Side-chain substitutions in a minibinder modelled against TusB

A helical tyrosine, offering both an aromatic face and a hydrogen-bonding hydroxyl, marks the binding site on the sulfurtransferase complex subunit TusB from Gammaproteobacteria. Small nonpolar side chains and a glutamate follow it along the helix.

Target sequence: MLHLIFQSPIETAILERIDSGDVVIFLENAVLRILQNGSISNTLAQQIGDTRFCVLSYDIAVRGIVPNELVKGIEVIDYAELVELTVNNPVIQSWT

Starting 86-residue minibinder: SREAYRRESAYADDPEMVEFVDEYQDTVARKSGLDVNIAARPIEGGRHRQEFFDADGNLLRAYIIPGLSAKFLLRGQVAFLVFLRQ

All structures and binding effects described here come from computation, and experiments would be needed to confirm them.

Binder helix 2 lies along the target from Tyr79 to Asn88, while helix 3 meets target Thr86, Val87 and nearby strand and loop residues. Each round alters the reference, the best binder so far, and substitutions carry forward only when the variant outperforms it.

Round 1 combines p.Glu16Leu and p.Thr27Tyr, both in helix 2, and underperforms in silico. In the reference, Glu16 rests against target Tyr58 and Tyr79, and Thr27 against target Val83 and Val87. A tyrosine may be too bulky beside those valines, but the variant cannot be placed reliably, so the cause is uncertain.

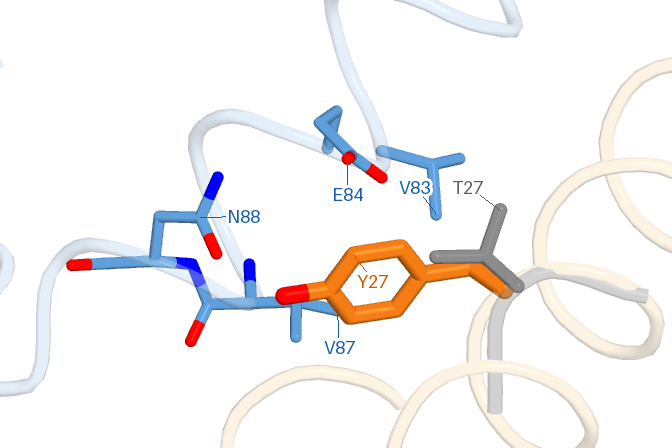
Substitution p.Thr27Tyr is overlaid on the reference pose, with the old side chain gray, the new one orange, and target Val83, Glu84, Val87 and Asn88 blue. Dashes in these pictures mark polar contacts in a single prediction; some don't hold up in repeat predictions, and the text doesn't count them.

In round 2, p.Glu23Ile with p.Lys71Tyr comes out behind in the prediction. Glu23 in helix 2 originally touches target Ala80, and Lys71 in helix 3 touches the target loop residue Phe6. No dependable binding geometry emerges to show what either replacement does.

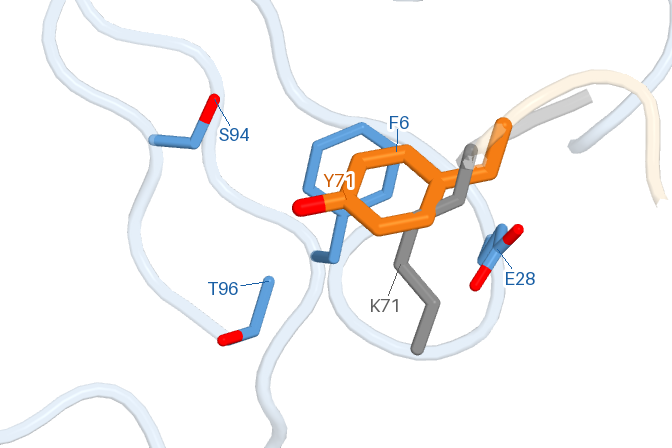
Substitution p.Lys71Tyr is laid onto the reference pose near target Phe6, Glu28, Ser94 and Thr96.

Round 3 introduces p.Glu16Gln and p.Phe20Leu and finishes about level with the reference. Gln16 keeps the contacts with target Tyr58 and Tyr79, while Leu20 retains target Tyr79 but loses the phenylalanine's reach to Val83. Neither the charge at position 16 nor the ring at position 20 appears essential.

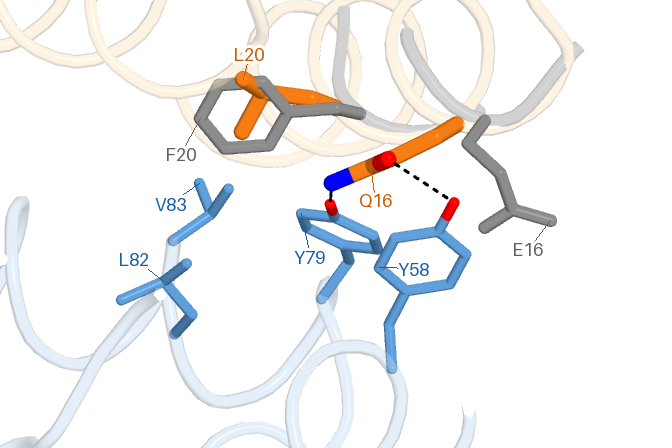
Substitutions p.Glu16Gln and p.Phe20Leu appear with target Tyr58, Tyr79, Leu82 and Val83.

With p.Glu16Asp and p.Leu81Ile, round 4 underperforms in silico. Aspartate shortens the side chain that meets the target tyrosines, and isoleucine moves a branch toward the backbone where Leu81, in helix 3, lies against target Thr86 and Val87. Either could spoil the fit, although the modelled complex is too uncertain to tell.

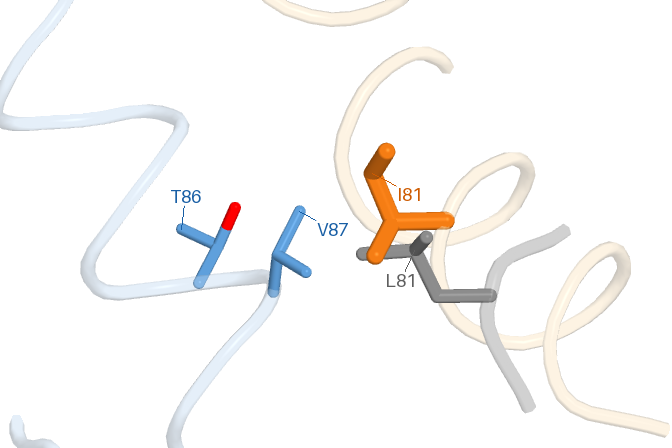
Substitution p.Leu81Ile is shown beside target Thr86 and Val87.

Round 5 pairs p.Phe20Ile with p.Arg85Val and falls behind in the prediction. Arg85 in helix 3 normally hydrogen-bonds to the backbone of target Val87 and leans on Pro90. A valine side chain cannot make that bond, and isoleucine offers target Tyr79 a different shape, but without a trustworthy pose these remain possible causes only.

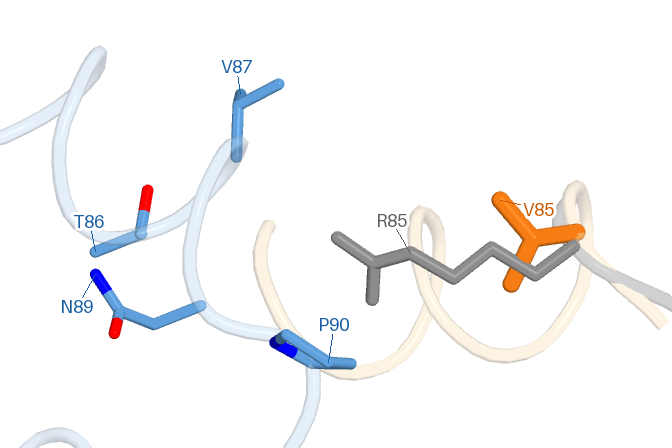
Substitution p.Arg85Val is superimposed on the reference pose by target Thr86, Val87, Asn89 and Pro90.

The round 6 variant, p.Phe20Asp with p.Arg30Val, underperforms in silico. It puts a charge where Phe20 covers target Tyr79 and Val83, and removes the helix 2 arginine that forms a salt bridge with target Glu84. Both changes are plausibly costly, and the variant's placement is unresolved.

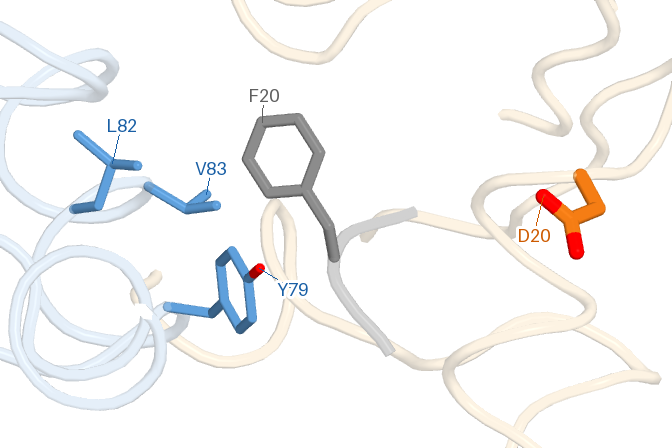
Substitution p.Phe20Asp is overlaid on the reference pose with target Tyr79, Leu82 and Val83.

In round 7, p.Glu16Leu and p.Lys71Ile come out behind the reference. Branched hydrocarbons replace flexible, charged side chains that lie against the target tyrosines and Phe6, respectively. No reliable contacts are available to explain the result, and although Leu16 also features in round 1, it is never tested alone.

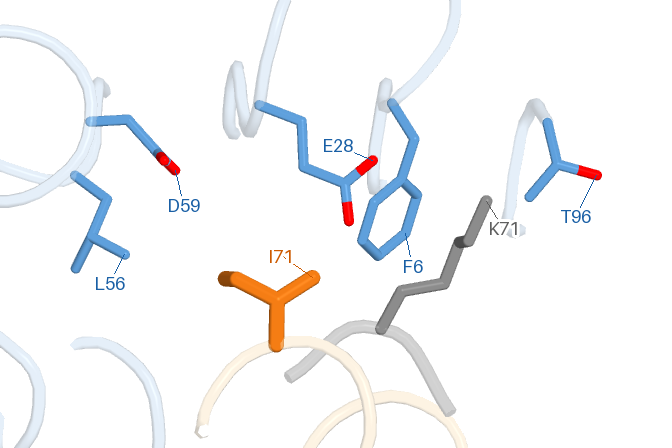
Substitution p.Lys71Ile is drawn among target Phe6, Glu28, Leu56, Asp59 and Thr96.

Round 8 makes p.Glu19Val and p.Tyr24Met and underperforms in the prediction. In reference helix 2, Glu19 contacts target Tyr79 and Tyr24 contacts target Val83. Shorter reach at one position or loss of the ring at the other may matter, but the variant has no well-defined placement.

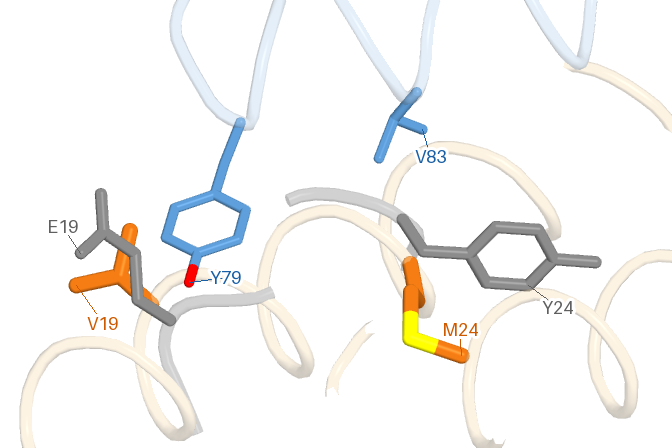
Substitutions p.Glu19Val and p.Tyr24Met are shown with target Tyr79 and Val83.

Round 9 joins p.Phe20Leu to p.Glu23Ala and outperforms the reference in silico by a wide margin. Leu20 again rests on target Tyr79, while Ala23 touches target Val83 as well as Ala80. Binder Glu16 gains a hydrogen bond to target Tyr79, despite nearing the target's like-charged Asp59, and binder Thr27 now meets target Glu84. Binder Leu74 and Val78 lose contact with target Leu4 and Thr86, respectively.

A small, helix-favoring alanine probably suits this nonpolar patch better than glutamate. The level result with Leu20 in round 3 points toward Ala23, without isolating it. Both substitutions enter the new reference.

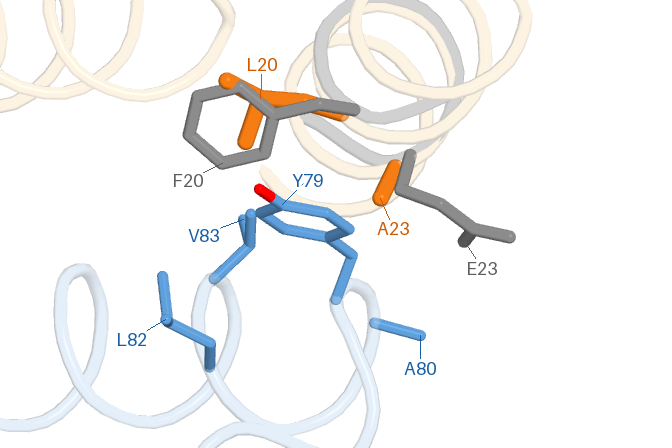
Substitutions p.Glu23Ala and p.Phe20Leu appear beside target Tyr79, Ala80, Leu82 and Val83.

In round 10, p.Thr27Asn with p.Arg85Gln comes out behind in the prediction. Asn27 keeps threonine's contacts with target Val83, Glu84 and Val87, though it is more polar. Gln85 only grazes target Pro90 and lacks the hydrogen bonds that Arg85 now makes to the target backbone at Thr86 and Val87, a plausible but unisolated cause.

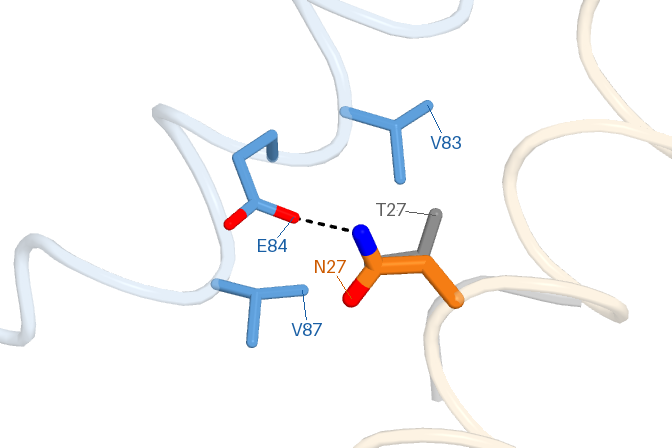
Substitution p.Thr27Asn is shown with target Val83, Glu84 and Val87.

Round 11, carrying p.Tyr24Phe and p.Val82Asp, comes out ahead in the prediction. Phe24 sheds the hydroxyl and stays on target Val83, which may favor a wholly nonpolar ring. In helix 3, Val82 has no persistent target contact, and Asp82 merely brushes target Pro90. These small differences do not clearly explain the gain, and both substitutions carry forward.

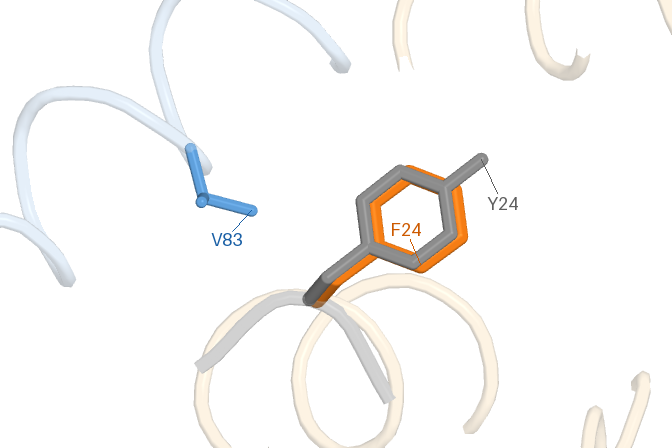
Substitution p.Tyr24Phe is drawn next to target Val83.

With p.Ala23Tyr and p.Arg75Leu, round 12 roughly ties the reference. Tyr23 adds target Tyr79 to alanine's contacts. In helix 3, Leu75 settles against target Phe6, whereas arginine only skims Phe6, Glu28 and Thr96. However, binder Lys71 loses a salt bridge to target Asp59 and a hydrogen bond to Tyr79, and binder Leu74 leaves target Leu82, so gains and losses may cancel.

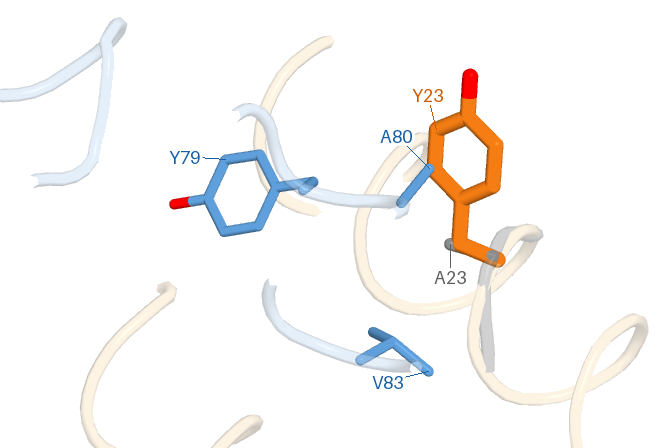
Substitution p.Ala23Tyr appears with target Tyr79, Ala80 and Val83.

Round 13 tests p.Lys31Tyr and p.Arg75Gln, leaving the prediction essentially unchanged. Lys31 in helix 2 forms a salt bridge with target Glu84, touches Val87 and hydrogen-bonds to Asn88. Tyr31 lies against the same residues and keeps the hydrogen bond, perhaps offsetting the lost charge pair. Gln75 makes no lasting contact, and binder Leu74 again leaves target Leu82.

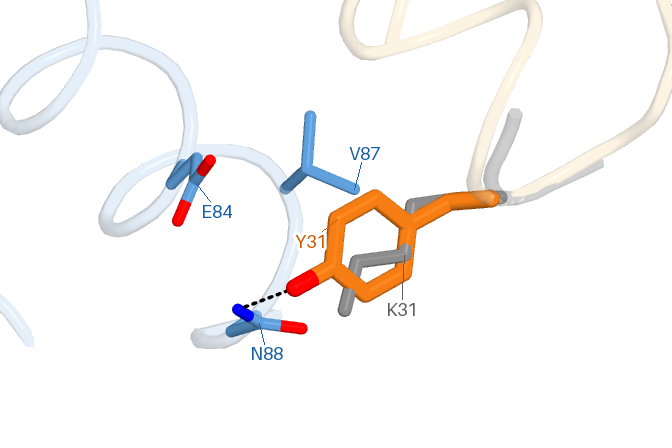
Substitution p.Lys31Tyr is shown beside target Glu84, Val87 and Asn88.

In round 14, p.Ala23Trp and p.Arg85Met underperform heavily in silico. Trp23 reaches the same target residues as Tyr23, while Met85 forfeits the backbone hydrogen bonds and scarcely reaches target Pro90. Binder Arg75 gains packing against target Thr96, and binder Leu74 loses target Leu82. The missing hydrogen bonds echo round 10, although tryptophan's bulk may also contribute.

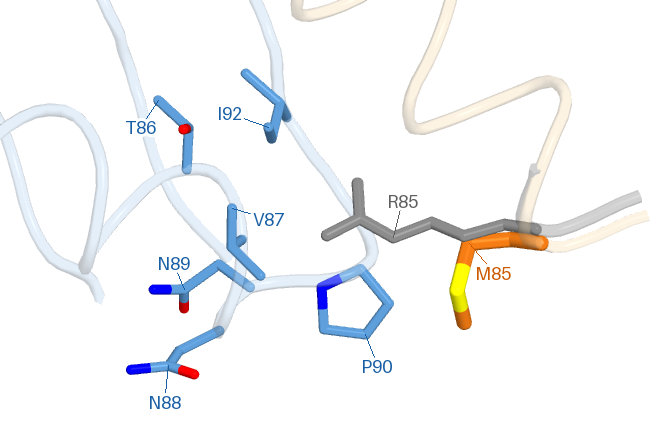
Substitution p.Arg85Met is drawn with target Thr86 through Pro90 and Ile92.

Round 15 combines p.Lys31Tyr with p.Arg75Met and performs on a par with the reference. Tyr31 now hydrogen-bonds to both target Glu84 and Asn88 while covering Val87, and Met75 makes only glancing contact with target Phe6. Tyrosine again seems a workable alternative to lysine, but the reference stands.

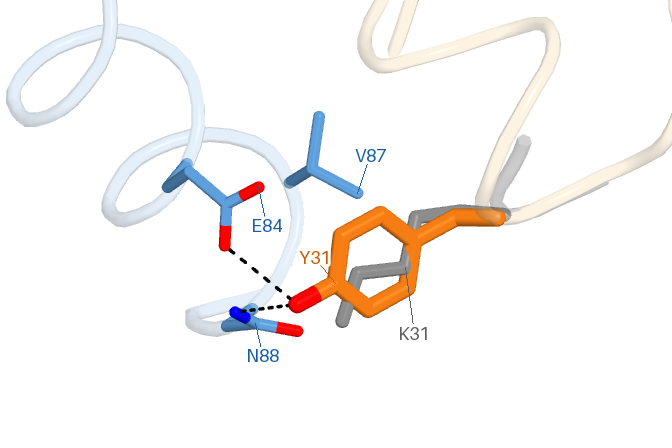
Target Glu84, Val87 and Asn88 are shown around p.Lys31Tyr.

Round 16 brings p.Ala4Arg and p.Arg75Leu and outperforms the reference in silico. Position 4, in helix 1, has no stable target contact before or after. Leu75 replaces arginine's faint contacts with nonpolar packing on target Phe6, while binder Ala23 loses target Ala80 and binder Lys71 loses its bonds to target Asp59 and Tyr79. Leucine plausibly suits the aromatic ring, but it accompanies a tie in round 12, and an indirect effect of Arg4 remains possible. Both substitutions are kept.

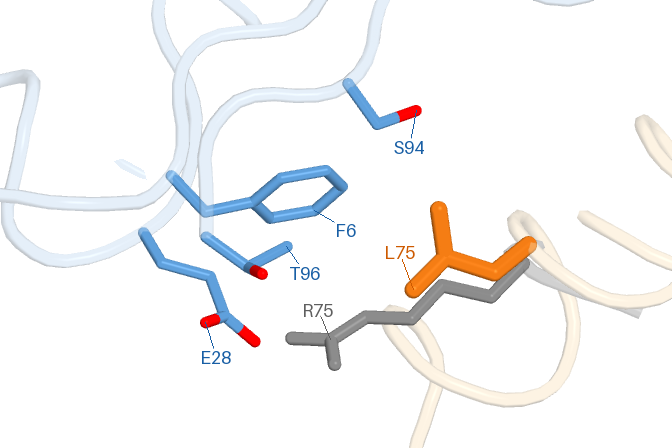
Substitution p.Arg75Leu appears near target Phe6, Glu28, Ser94 and Thr96.

In round 17, p.Thr27His with p.Lys31Leu comes out far behind in the prediction. His27 gains a hydrogen bond to the backbone of target Ala80 but gives up Val87. Leu31 retains only target Val87, losing lysine's bonds to Glu84 and Asn88, and binder Arg30 also loses its salt bridge. Leaving target Glu84 without these polar partners may account for much of the decline, though the substitutions are not separated.

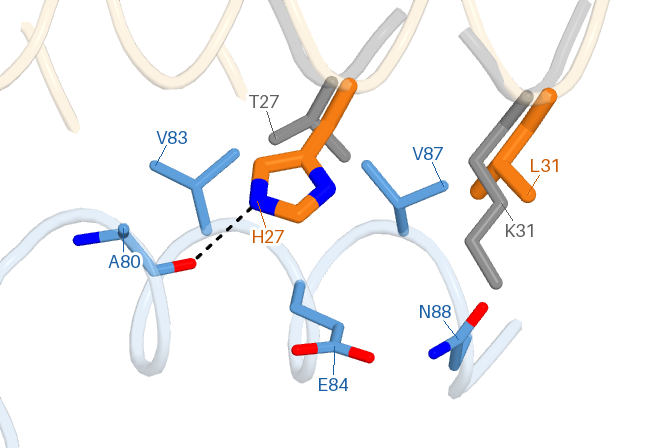
Substitutions p.Thr27His and p.Lys31Leu are shown with target Ala80, Val83, Glu84, Val87 and Asn88.

The best design overall is the round 16 variant, which carries p.Ala4Arg, p.Phe20Leu, p.Glu23Ala, p.Tyr24Phe, p.Arg75Leu and p.Val82Asp. It far outperforms the start in silico, and its interface is predicted with confidence.

Final sequence: SRERYRRESAYADDPEMVELVDAFQDTVARKSGLDVNIAARPIEGGRHRQEFFDADGNLLRAYIIPGLSAKFLLLGQVAFLDFLRQ

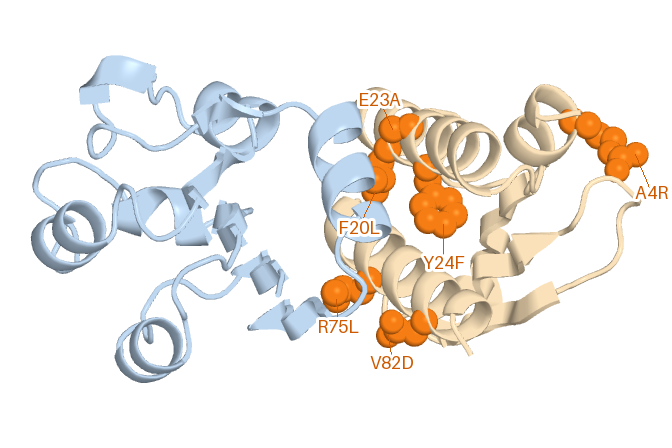
The whole final complex shows the target in pale blue and the binder in pale orange, with side chains that differ from the start as orange spheres.

Against TusB, the predictions favor a helix 2 that covers target Tyr79 with Glu16, Glu19 and Leu20, and meets target Val83 with a small Ala23, an aromatic Phe24 and a compact Thr27. They favor polar partners for target Glu84 and Asn88, supplied by binder Arg30 and Lys31, with tyrosine tolerated at position 31. On helix 3, the preferred design sets Lys71, Leu74 and Leu75 against target Phe6, Val78 against target Ile92, and Leu81 against target Thr86 and Val87, whose backbone accepts hydrogen bonds from binder Arg85. Because substitutions come in pairs, the cautions are inferences: the predictions disfavor replacing Arg85, removing the polar partners of target Glu84, and introducing a bulky ring at binder position 27, aspartate or isoleucine at 20, or leucine or aspartate at 16.